The target is a VapC-family toxin from a type II toxin-antitoxin system of a Saprospiraceae bacterium, and the sequence used may be only one domain of it. VapC toxins are typically RNA-cutting enzymes held in check by a partner antitoxin.

Target sequence: MNRFLLDTNIVLAYLRGHALYQQIENDHQLFDPGAAILVSVATKAELLSLGIQNNWSKQKLGKLAALLQRLFVMDINEADHSLMEAYAQIDAFSQGKLPGKALGTSARNMGKNDLWIAATAHVSNSTLITTDGDFDHLQGNFISLVKYAVP

The site combines greasy and charged features. Phe31, Pro33, Leu38 and Phe72 of the target offer hydrophobic surface, with Met1 and Met74 nearby. Arg3 and Arg70 bring positive charge, while Asp75 and Asp80 bring negative charge at another edge.

The binder is a 78-residue helical minibinder.

Starting sequence: SPTDGIREELEPYVADIINLMAINDRDPRRPADYEDLVGHGRAWVATQLGDDAWAALSRAQKDEVRTTIQEIIDALLQ

The predicted pose of the binder on its target:
Amino acid sequence: MNRFLLDTNIVLAYLRGHALYQQIENDHQLFDPGAAILVSVATKAELLSLGIQNNWSKQKLGKLAALLQRLFVMDINEADHSLMEAYAQIDAFSQGKLPGKALGTSARNMGKNDLWIAATAHVSNSTLITTDGDFDHLQGNFISLVKYAVP
Amino acid sequence: SPTDGIREELEPYVADIINLMAINDRDPRRPADYEDLVGHGRAWVATQLGDDAWAALSRAQKDEVRTTIQEIIDALLQ
Repeated sequence: MNRFLLDTNIVLAYLRGHALYQQIENDHQLFDPGAAILVSVATKAELLSLGIQNNWSKQKLGKLAALLQRLFVMDINEADHSLMEAYAQIDAFSQGKLPGKALGTSARNMGKNDLWIAATAHVSNSTLITTDGDFDHLQGNFISLVKYAVP
Repeated sequence: SPTDGIREELEPYVADIINLMAINDRDPRRPADYEDLVGHGRAWVATQLGDDAWAALSRAQKDEVRTTIQEIIDALLQ
């Protein structure tokens, strides 16, 4: 079973019905019978915040709720040792401080939600789909990454 | 049956969601998690049919979809 994890911008592209949605479906068939589509609960929280900040209509909030029901929302659970360890290792690696795993580029302090998204992709063996360059150093180190240009 | 064109893929999808639930410390034998799993199965079927076709289903046809999903879940949990 193929698994894909969508970051916040990709979910927004699906919600808006943008040309990027069609490009992703042509390339990966995310809603093909053979695929599971995931988001981090951090992404759900970001989308709810965006809805408030941008005064989204009842219709648009309904579309978001319907879309989220088609996705598997991955919780952040304190007892989930693998998720906590993945977050810690990805953050330490990104800062150039993970023993035995050289970063190869300038150290960076990843955003906290981006760390949860990357950790979720790692533990679920999901391909992360994103428009964001902030995950680029993780390709082949912790995650499989597919990056699209912002439309 | 509403699932006749897509049933072969529904079972592996449900099985993978059960595995994701396990990774996420959830258990479909608990009533709330069971109903959430049924919801994921329904949402997947609606996606495969398309919004217009799903909306056109009668209540009896939607109940048939739910029953099929429950049978798949129960067999996988056995």

In the starting model, helices 1 and 2 of the binder did most of the work. Leu20, Ile17 and Met21 of helix 1 covered the target's Phe72, and Asp16 paired with the target's Arg3. From helix 2, Trp44 lay against the target's Pro33 and Thr47 reached its Phe31 and Arg70. Both the structures and the effects on binding described here were computed, and none was measured in the laboratory.

Each mutant below was compared with the parent sequence, meaning the best design up to that point.

### I17M, helix 1

I17M exchanged isoleucine for methionine, and the change was predicted to boost binding. Residue 17 of the binder sat against the target's Phe72 before and after. Methionine is unbranched and more flexible than isoleucine, so it may have settled better against the aromatic ring. The binder's Tyr13 also picked up contact with the target's Met1. M17 was carried forward into the parent sequence.

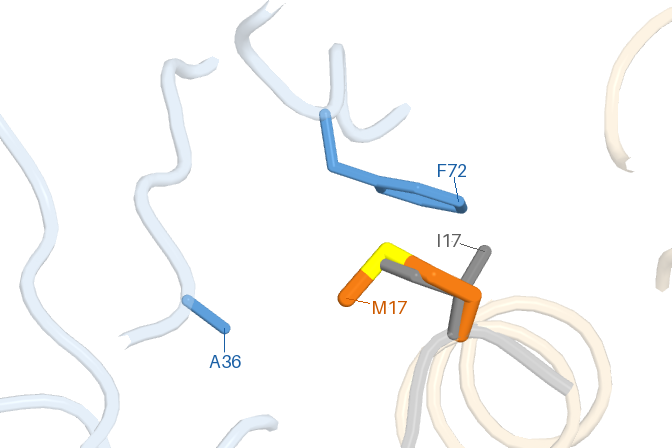
I17M, with the old side chain in gray, the new one in orange, and the target's Ala36 and Phe72 in blue. Only one of the repeated predictions is pictured each time, with dashes for its possible hydrogen bonds; the text goes by what most predictions agree on, which may be fewer bonds.

### N24E, end of helix 1

N24E put a glutamate in place of asparagine near the end of helix 1, and it was predicted to diminish binding. The binder's Asn24 touched the target's Met74 and Asp75 and hydrogen-bonded to the backbone of Asp75. The modelled glutamate kept all of these contacts, so they don't account for the loss. A likely reason is charge: glutamate is negative, as is the target's Asp75. The parent sequence kept Asn24.

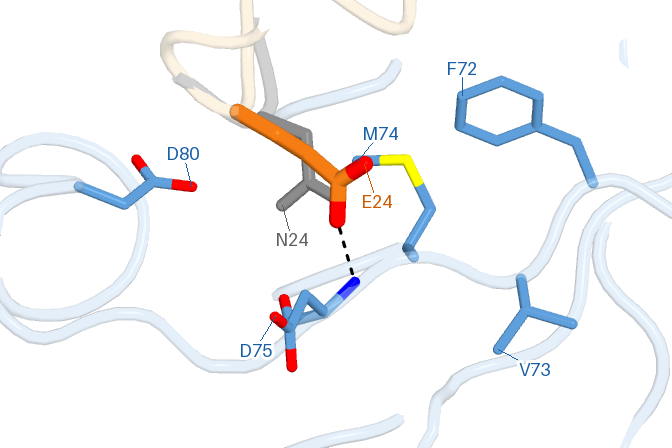
N24E beside the target's Phe72, Val73, Met74, Asp75 and Asp80.

### A43M, helix 2

With A43M, a small alanine became a much larger methionine, and predicted binding was diminished. Both side chains lay against the target's Gln69 and Arg70. Elsewhere, the binder's Tyr13 lost a hydrogen bond to the target's Arg70, while its Asn19 gained one to Arg3. The extra bulk may have been poorly accommodated, though the contacts don't settle the matter. Ala43 stayed.

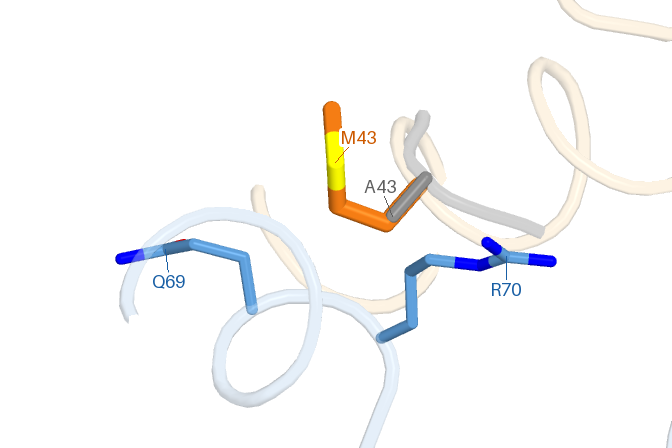
A43M beside the target's Gln69 and Arg70.

### D25K, loop after helix 1

D25K reversed a charge, from aspartate to lysine, and was predicted to boost binding. In the parent sequence, the binder's Asp25 made only slight contact with the target's Asn77 and Ala79. The lysine lay against Asn77 and Asp80. Its positive charge probably suited the negative Asp80 better than aspartate's did. This came despite the loss of a hydrogen bond between the binder's Tyr13 and the target's Arg70. K25 joined the parent sequence.

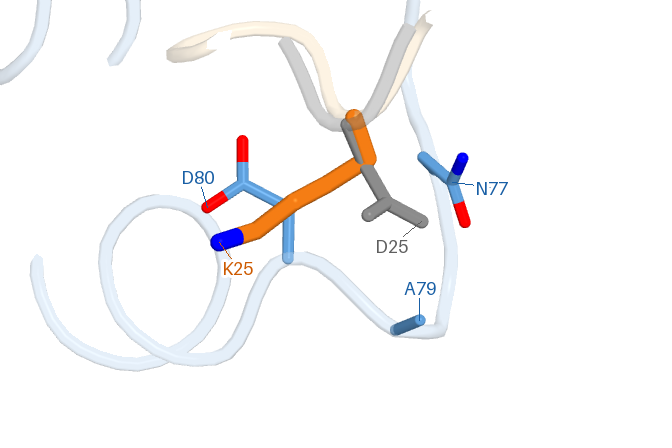
D25K beside the target's Asn77, Ala79 and Asp80.

### L20Y, helix 1

L20Y replaced leucine with the larger, aromatic tyrosine, and was predicted to diminish binding severely. The binder's Leu20 had nestled among the target's Arg3, Leu38, Phe72 and Met74. Tyrosine gained a hydrogen bond to Arg3 and touched Ala36, but lost Met74. Around it, the binder's Asp16 lost its salt bridge with Arg3, and both Asp16 and Tyr13 came away from Met1. Tyrosine was probably too large here, at the expense of its neighbors. Leu20 was retained.

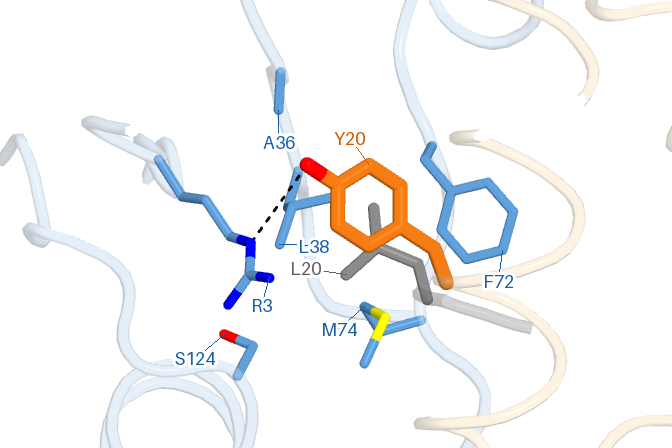
L20Y beside the target's Arg3, Ala36, Leu38, Phe72, Met74 and Ser124.

### T67R, helix 4

T67R introduced a long, positively charged arginine in place of threonine, and predicted binding was essentially unchanged. Neither residue held a lasting contact with the target, which fits the flat result. The one recorded difference was elsewhere, where the binder's Asp36 gained a hydrogen bond to the target's Gln69. The parent sequence went on with Thr67.

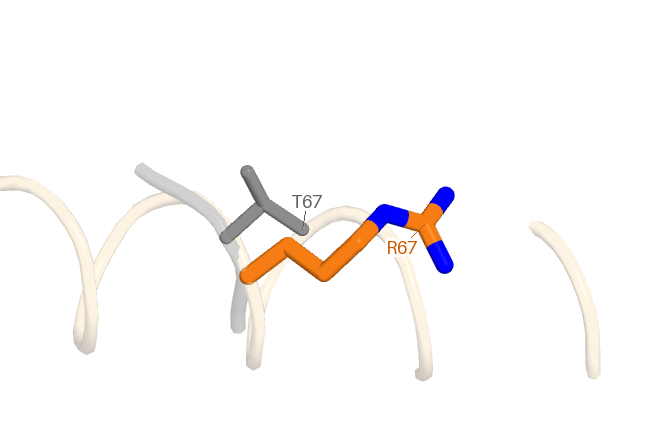
T67R, with no target residue close enough to be drawn.

### T47E, helix 2

T47E swapped threonine for the longer, negatively charged glutamate, and was predicted to diminish binding. The binder's Thr47 had touched the target's Phe31 and Arg70 and hydrogen-bonded to Arg70. Glutamate kept Phe31 but lost Arg70, even though opposite charges might have been expected to pair. That lost contact is the likeliest cause, although the binder's Tyr13 gained a hydrogen bond to the same arginine. Thr47 remained in place.

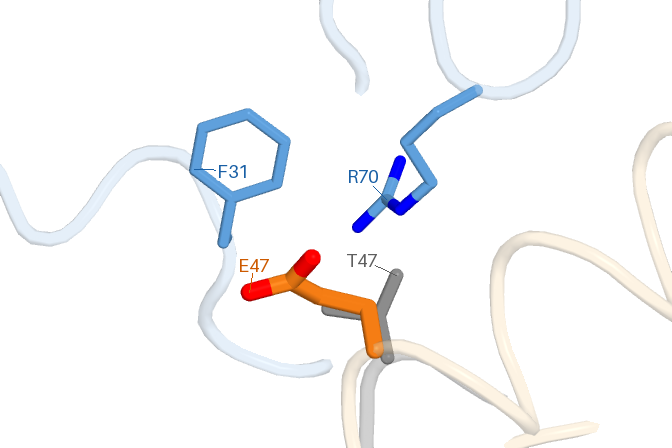
T47E beside the target's Phe31 and Arg70.

### D16E, helix 1

D16E lengthened an acidic side chain by one carbon, and the mutant was predicted to boost binding. Aspartate and glutamate alike touched the target's Met1 and formed a salt bridge with its Arg3. The longer side chain may simply have reached that pair more comfortably. The binder's Tyr13 also gained a hydrogen bond to the backbone of the target's Arg70, and its Asp36 gained one to Gln69. E16 entered the parent sequence.

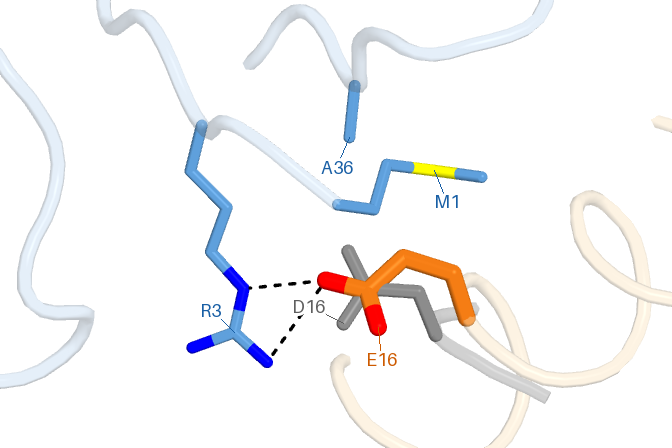
D16E beside the target's Met1, Arg3 and Ala36.

### N24E, with K25 and E16 present

N24E was tried again, now in a parent sequence carrying K25 and E16, and it was again predicted to diminish binding. This time the glutamate lost the hydrogen bond to the backbone of the target's Asp75 and sat close to that residue with the same negative charge. It touched Phe72 and Met74 instead. Repulsion between the two acids is a plausible reason, and it fits the earlier attempt too. The binder's Asp36 and His40 also lost contacts with Gln69. Asn24 was kept.

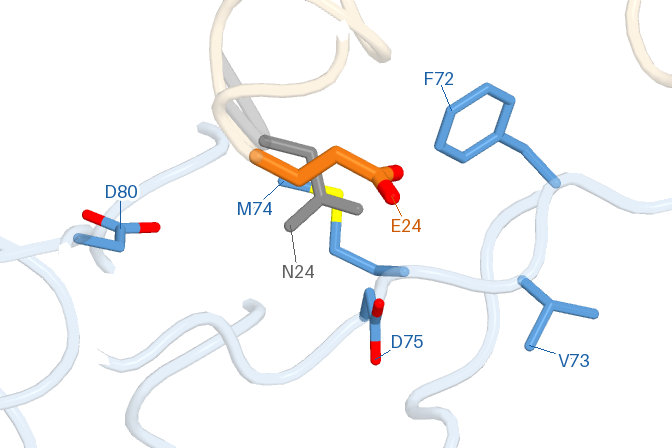
N24E in the later parent sequence, beside the target's Phe72, Val73, Met74, Asp75 and Asp80.

### T47S, helix 2

T47S trimmed a methyl group from threonine, and the predicted binding held level. The binder's serine gave up contact with the target's Phe31 but preserved the hydrogen bond to Arg70. Together with T47E, this suggests that reaching Arg70 mattered more at this position than touching Phe31. The parent sequence was left with threonine.

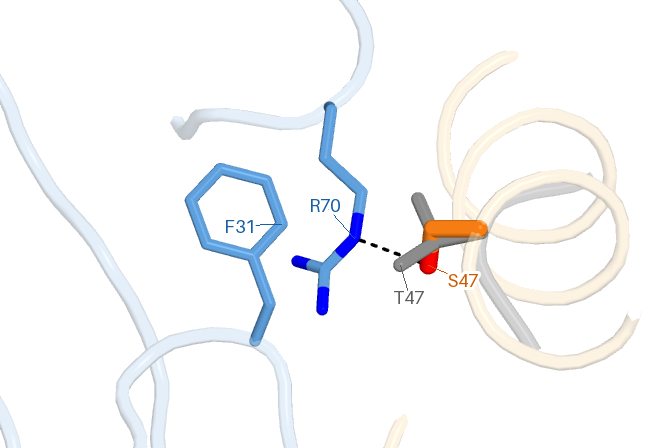
T47S beside the target's Phe31 and Arg70.

### E16A, helix 1

E16A cut the glutamate back to alanine, and binding was predicted to be diminished. The binder's Glu16 had touched the target's Met1 and formed a salt bridge with Arg3. Alanine still met Met1, but it has no charge to offer, and the salt bridge was gone. Losing that charge pair is the simplest explanation. Glu16 stayed in the parent sequence.

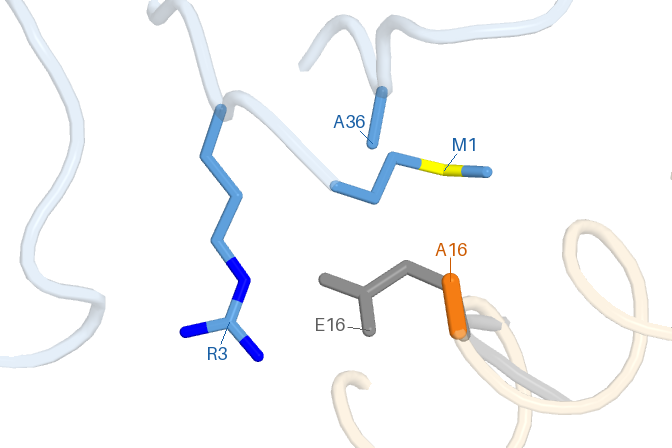
E16A beside the target's Met1, Arg3 and Ala36.

### M17F, helix 1

M17F put a rigid aromatic ring where the methionine had been, and was predicted to diminish binding strongly. Both side chains touched the target's Phe72, so that contact alone did not decide the result. Phenylalanine's bulk and stiffness probably fitted less well than flexible methionine. Farther away, the binder's Tyr13 lost its hydrogen bond to the backbone of Arg70, and Asp36 lost its hydrogen bonds to Gln69. Met17 was retained.

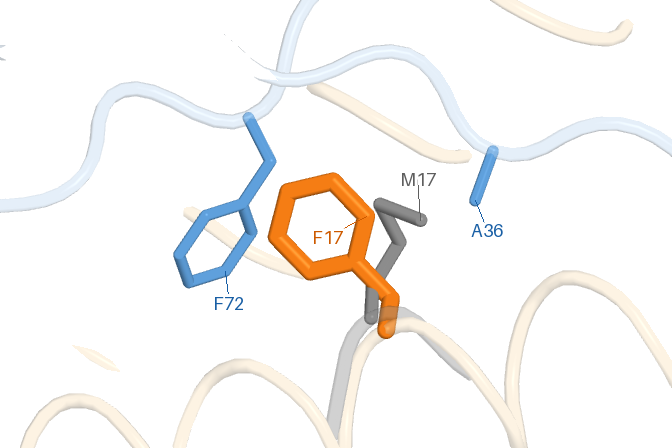
M17F beside the target's Ala36 and Phe72.

### H40E, helix 2

H40E traded histidine for a negatively charged glutamate, a change predicted to diminish binding. The binder's His40 had hydrogen-bonded to the backbone of the target's Gln69 and Leu71 while touching Gln69 and Phe72. Glutamate kept only Phe72. Losing those polar contacts probably cost more than was returned by new ones from the binder's Ile23 and Asn24 to Met74, Phe72 and the backbone of Val73. Tyr13 and Asp36 lost hydrogen bonds as well. The parent sequence kept His40.

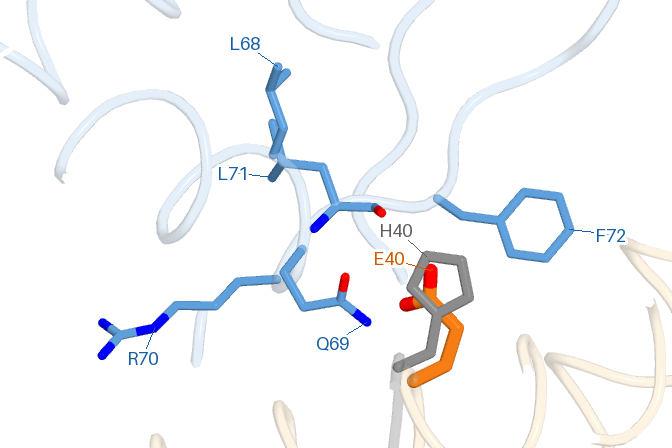
H40E beside the target's Leu68, Gln69, Arg70, Leu71 and Phe72.

### T47D, helix 2

T47D placed a short acidic side chain at position 47, and predicted binding stayed about where it was. The binder's aspartate touched the target's Phe31 and Arg70 and replaced threonine's hydrogen bond with a salt bridge to Arg70. The new charge pair brought no predicted gain. Still, aspartate kept hold of Arg70, as serine had and glutamate had not. Thr47 was left in the parent sequence.

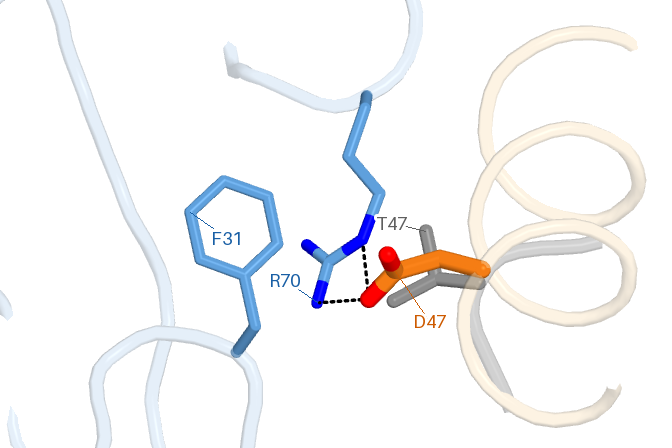
T47D beside the target's Phe31 and Arg70.

### E9D, helix 1

E9D shortened an acidic side chain near the start of helix 1, with no real shift in predicted binding. Both the glutamate and the aspartate of the binder rested against the target's Pro33. The charge was the same and so was the contact, which is consistent with the level result. Glu9 remained.

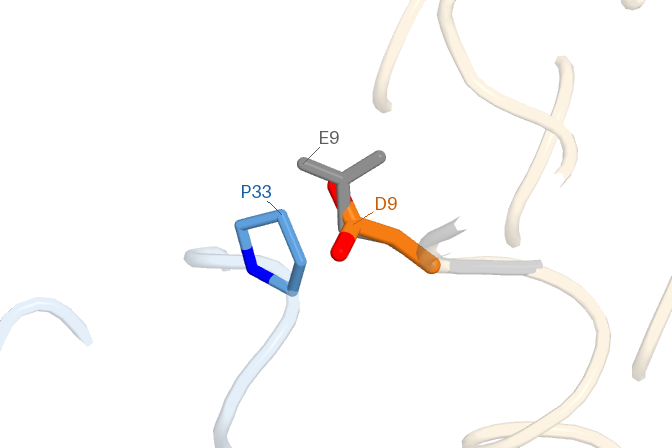
E9D beside the target's Pro33.

### K25G, loop after helix 1

K25G removed the lysine side chain altogether, and was predicted to diminish binding. The binder's Lys25 had lain against the target's Asp80, while glycine made no lasting contact. The loss of a positive group beside an acidic residue is a reasonable explanation, and it agrees with the earlier result for D25K. The binder's His40 also lost its contact with Gln69. Lys25 was kept.

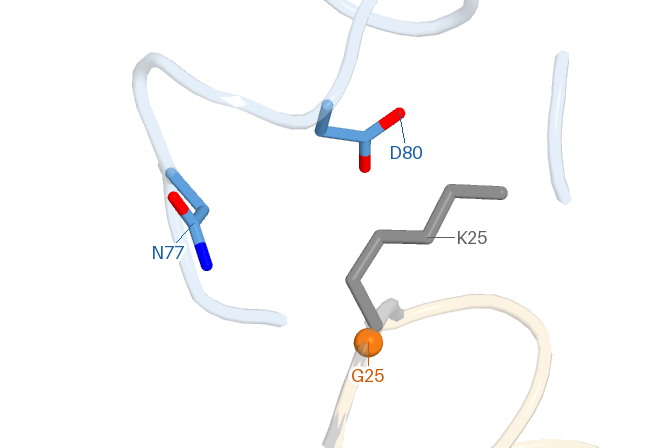
K25G beside the target's Asn77 and Asp80.

### N24M, end of helix 1

N24M replaced polar asparagine with greasy methionine, and the mutant was predicted to diminish binding. The binder's methionine touched the target's Phe72 as well as Met74 and Asp75. It could not, however, supply the side-chain hydrogen bond that asparagine had made to the backbone of Asp75. That loss may have outweighed the added hydrophobic contact, and a new hydrogen bond from the binder's own backbone to Asn77 did not make up for it. Asn24 stayed.

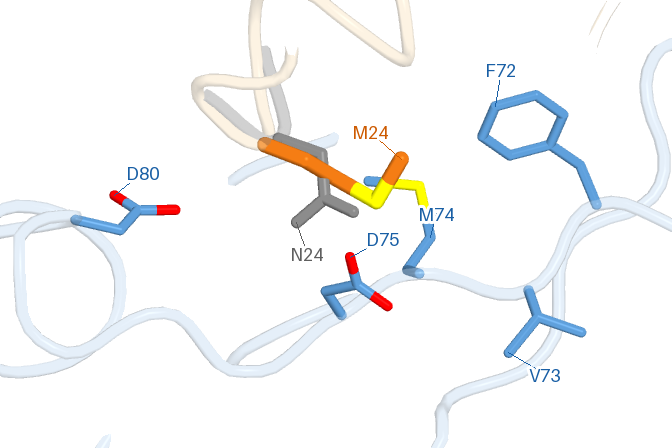
N24M beside the target's Phe72, Val73, Met74, Asp75 and Asp80.

### R26Y, loop after helix 1

R26Y exchanged a positively charged arginine for aromatic tyrosine, and predicted binding was sharply diminished. The binder's Arg26 had made only slight contact with the target's Phe72 and Val73. Tyrosine touched Asp75 and hydrogen-bonded to it, and the binder's Asn24 and Lys25 gained contacts too. His40 lost its touch on Gln69, which seems too little to explain so large a drop. The contacts leave this result unexplained. Arg26 was retained.

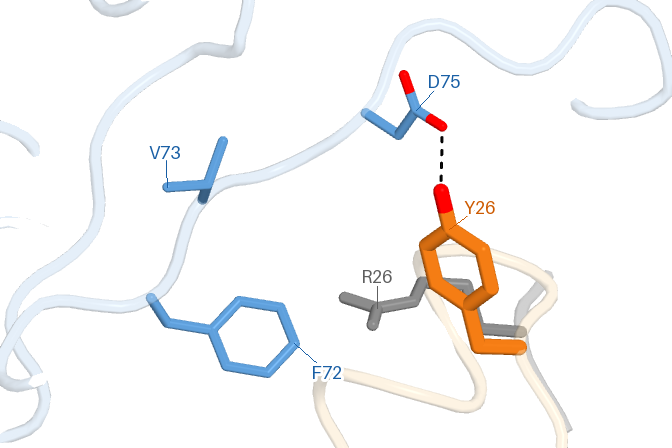
R26Y beside the target's Phe72, Val73 and Asp75.

### Y13L, helix 1

Y13L removed both an aromatic ring and a hydroxyl group, and was predicted to diminish binding severely. The binder's Tyr13 had lain against the target's Met1 and hydrogen-bonded to the backbone of Arg70. Leucine only grazed Met1 and, being nonpolar, could not replace the hydrogen bond. The binder's Asp36 also lost its hydrogen bonds to Gln69. Tyr13 stayed in the parent sequence.

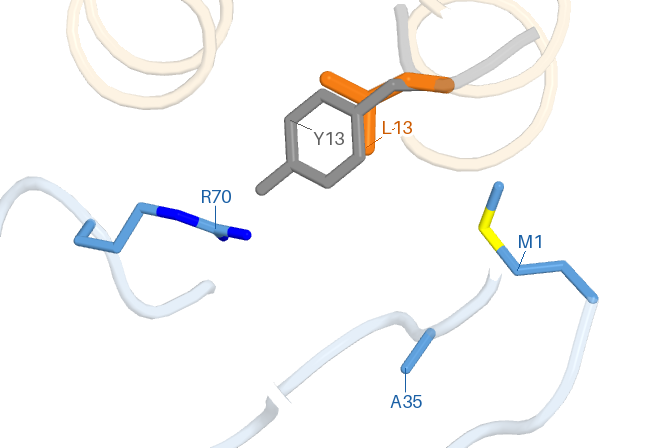
Y13L beside the target's Met1, Ala35 and Arg70.

### The best design

The best design carried three changes from the start: I17M, D25K and D16E. Together they were predicted to boost binding by a large margin.

Final sequence: SPTDGIREELEPYVAEMINLMAINKRDPRRPADYEDLVGHGRAWVATQLGDDAWAALSRAQKDEVRTTIQEIIDALLQ

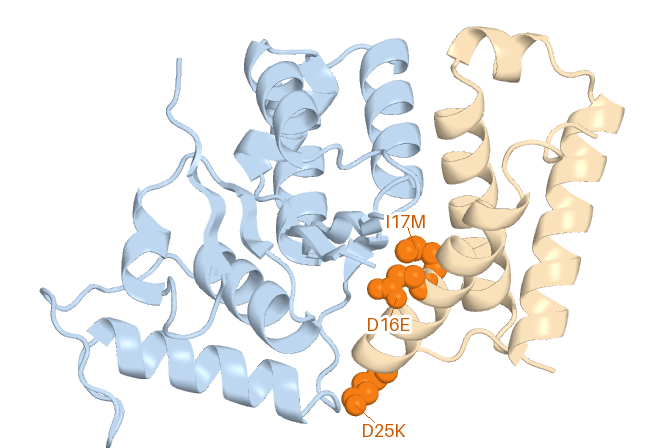
The whole final complex, with the target in pale blue, the binder in pale orange, and the side chains that differ from the start as orange spheres.

### What this target wants from a binder

The predictions favored a binder whose first helix covers the target's Phe72 with well-fitted hydrophobic side chains. At position 17, flexible methionine did better than branched isoleucine and far better than phenylalanine. At position 20, leucine was strongly preferred to tyrosine. More ring or more bulk was no advantage at either place.

Charge had to match the surroundings. Position 16, facing the target's Arg3, favored an acid, with glutamate ahead of aspartate and alanine a step down from glutamate. Position 25, near Asp80, favored lysine over both aspartate and glycine. Position 24, beside Asp75, favored neutral, polar asparagine. Glutamate was worse there in two backgrounds, and so was methionine.

Two positions relied on side chains that combine surface contact with hydrogen bonding. Tyr13 was much preferred to leucine, and His40 was preferred to glutamate. In both cases contacts elsewhere changed too, so the residue itself may not account for the whole effect.

Position 47 was more tolerant. Threonine, serine and aspartate, which all reached Arg70, were about equal, while glutamate, which lost it, was worse. Position 9 accepted either acid beside Pro33. Position 43 favored small alanine over methionine, and position 26 strongly favored arginine over tyrosine, though the contacts explain neither preference well. Position 67, away from the target, took arginine without any predicted effect.

Met21, Trp44 and Gln48 also touched the target in the final model, but they were never varied, so their importance remains open. For a new design, the predictions favor keeping the fitted hydrophobic center, matching charge at the edges, and avoiding oversized side chains at positions 17 and 20 or a negative charge near Asp75. An added contact is not enough by itself: several mutants gained one and were still predicted to bind less well.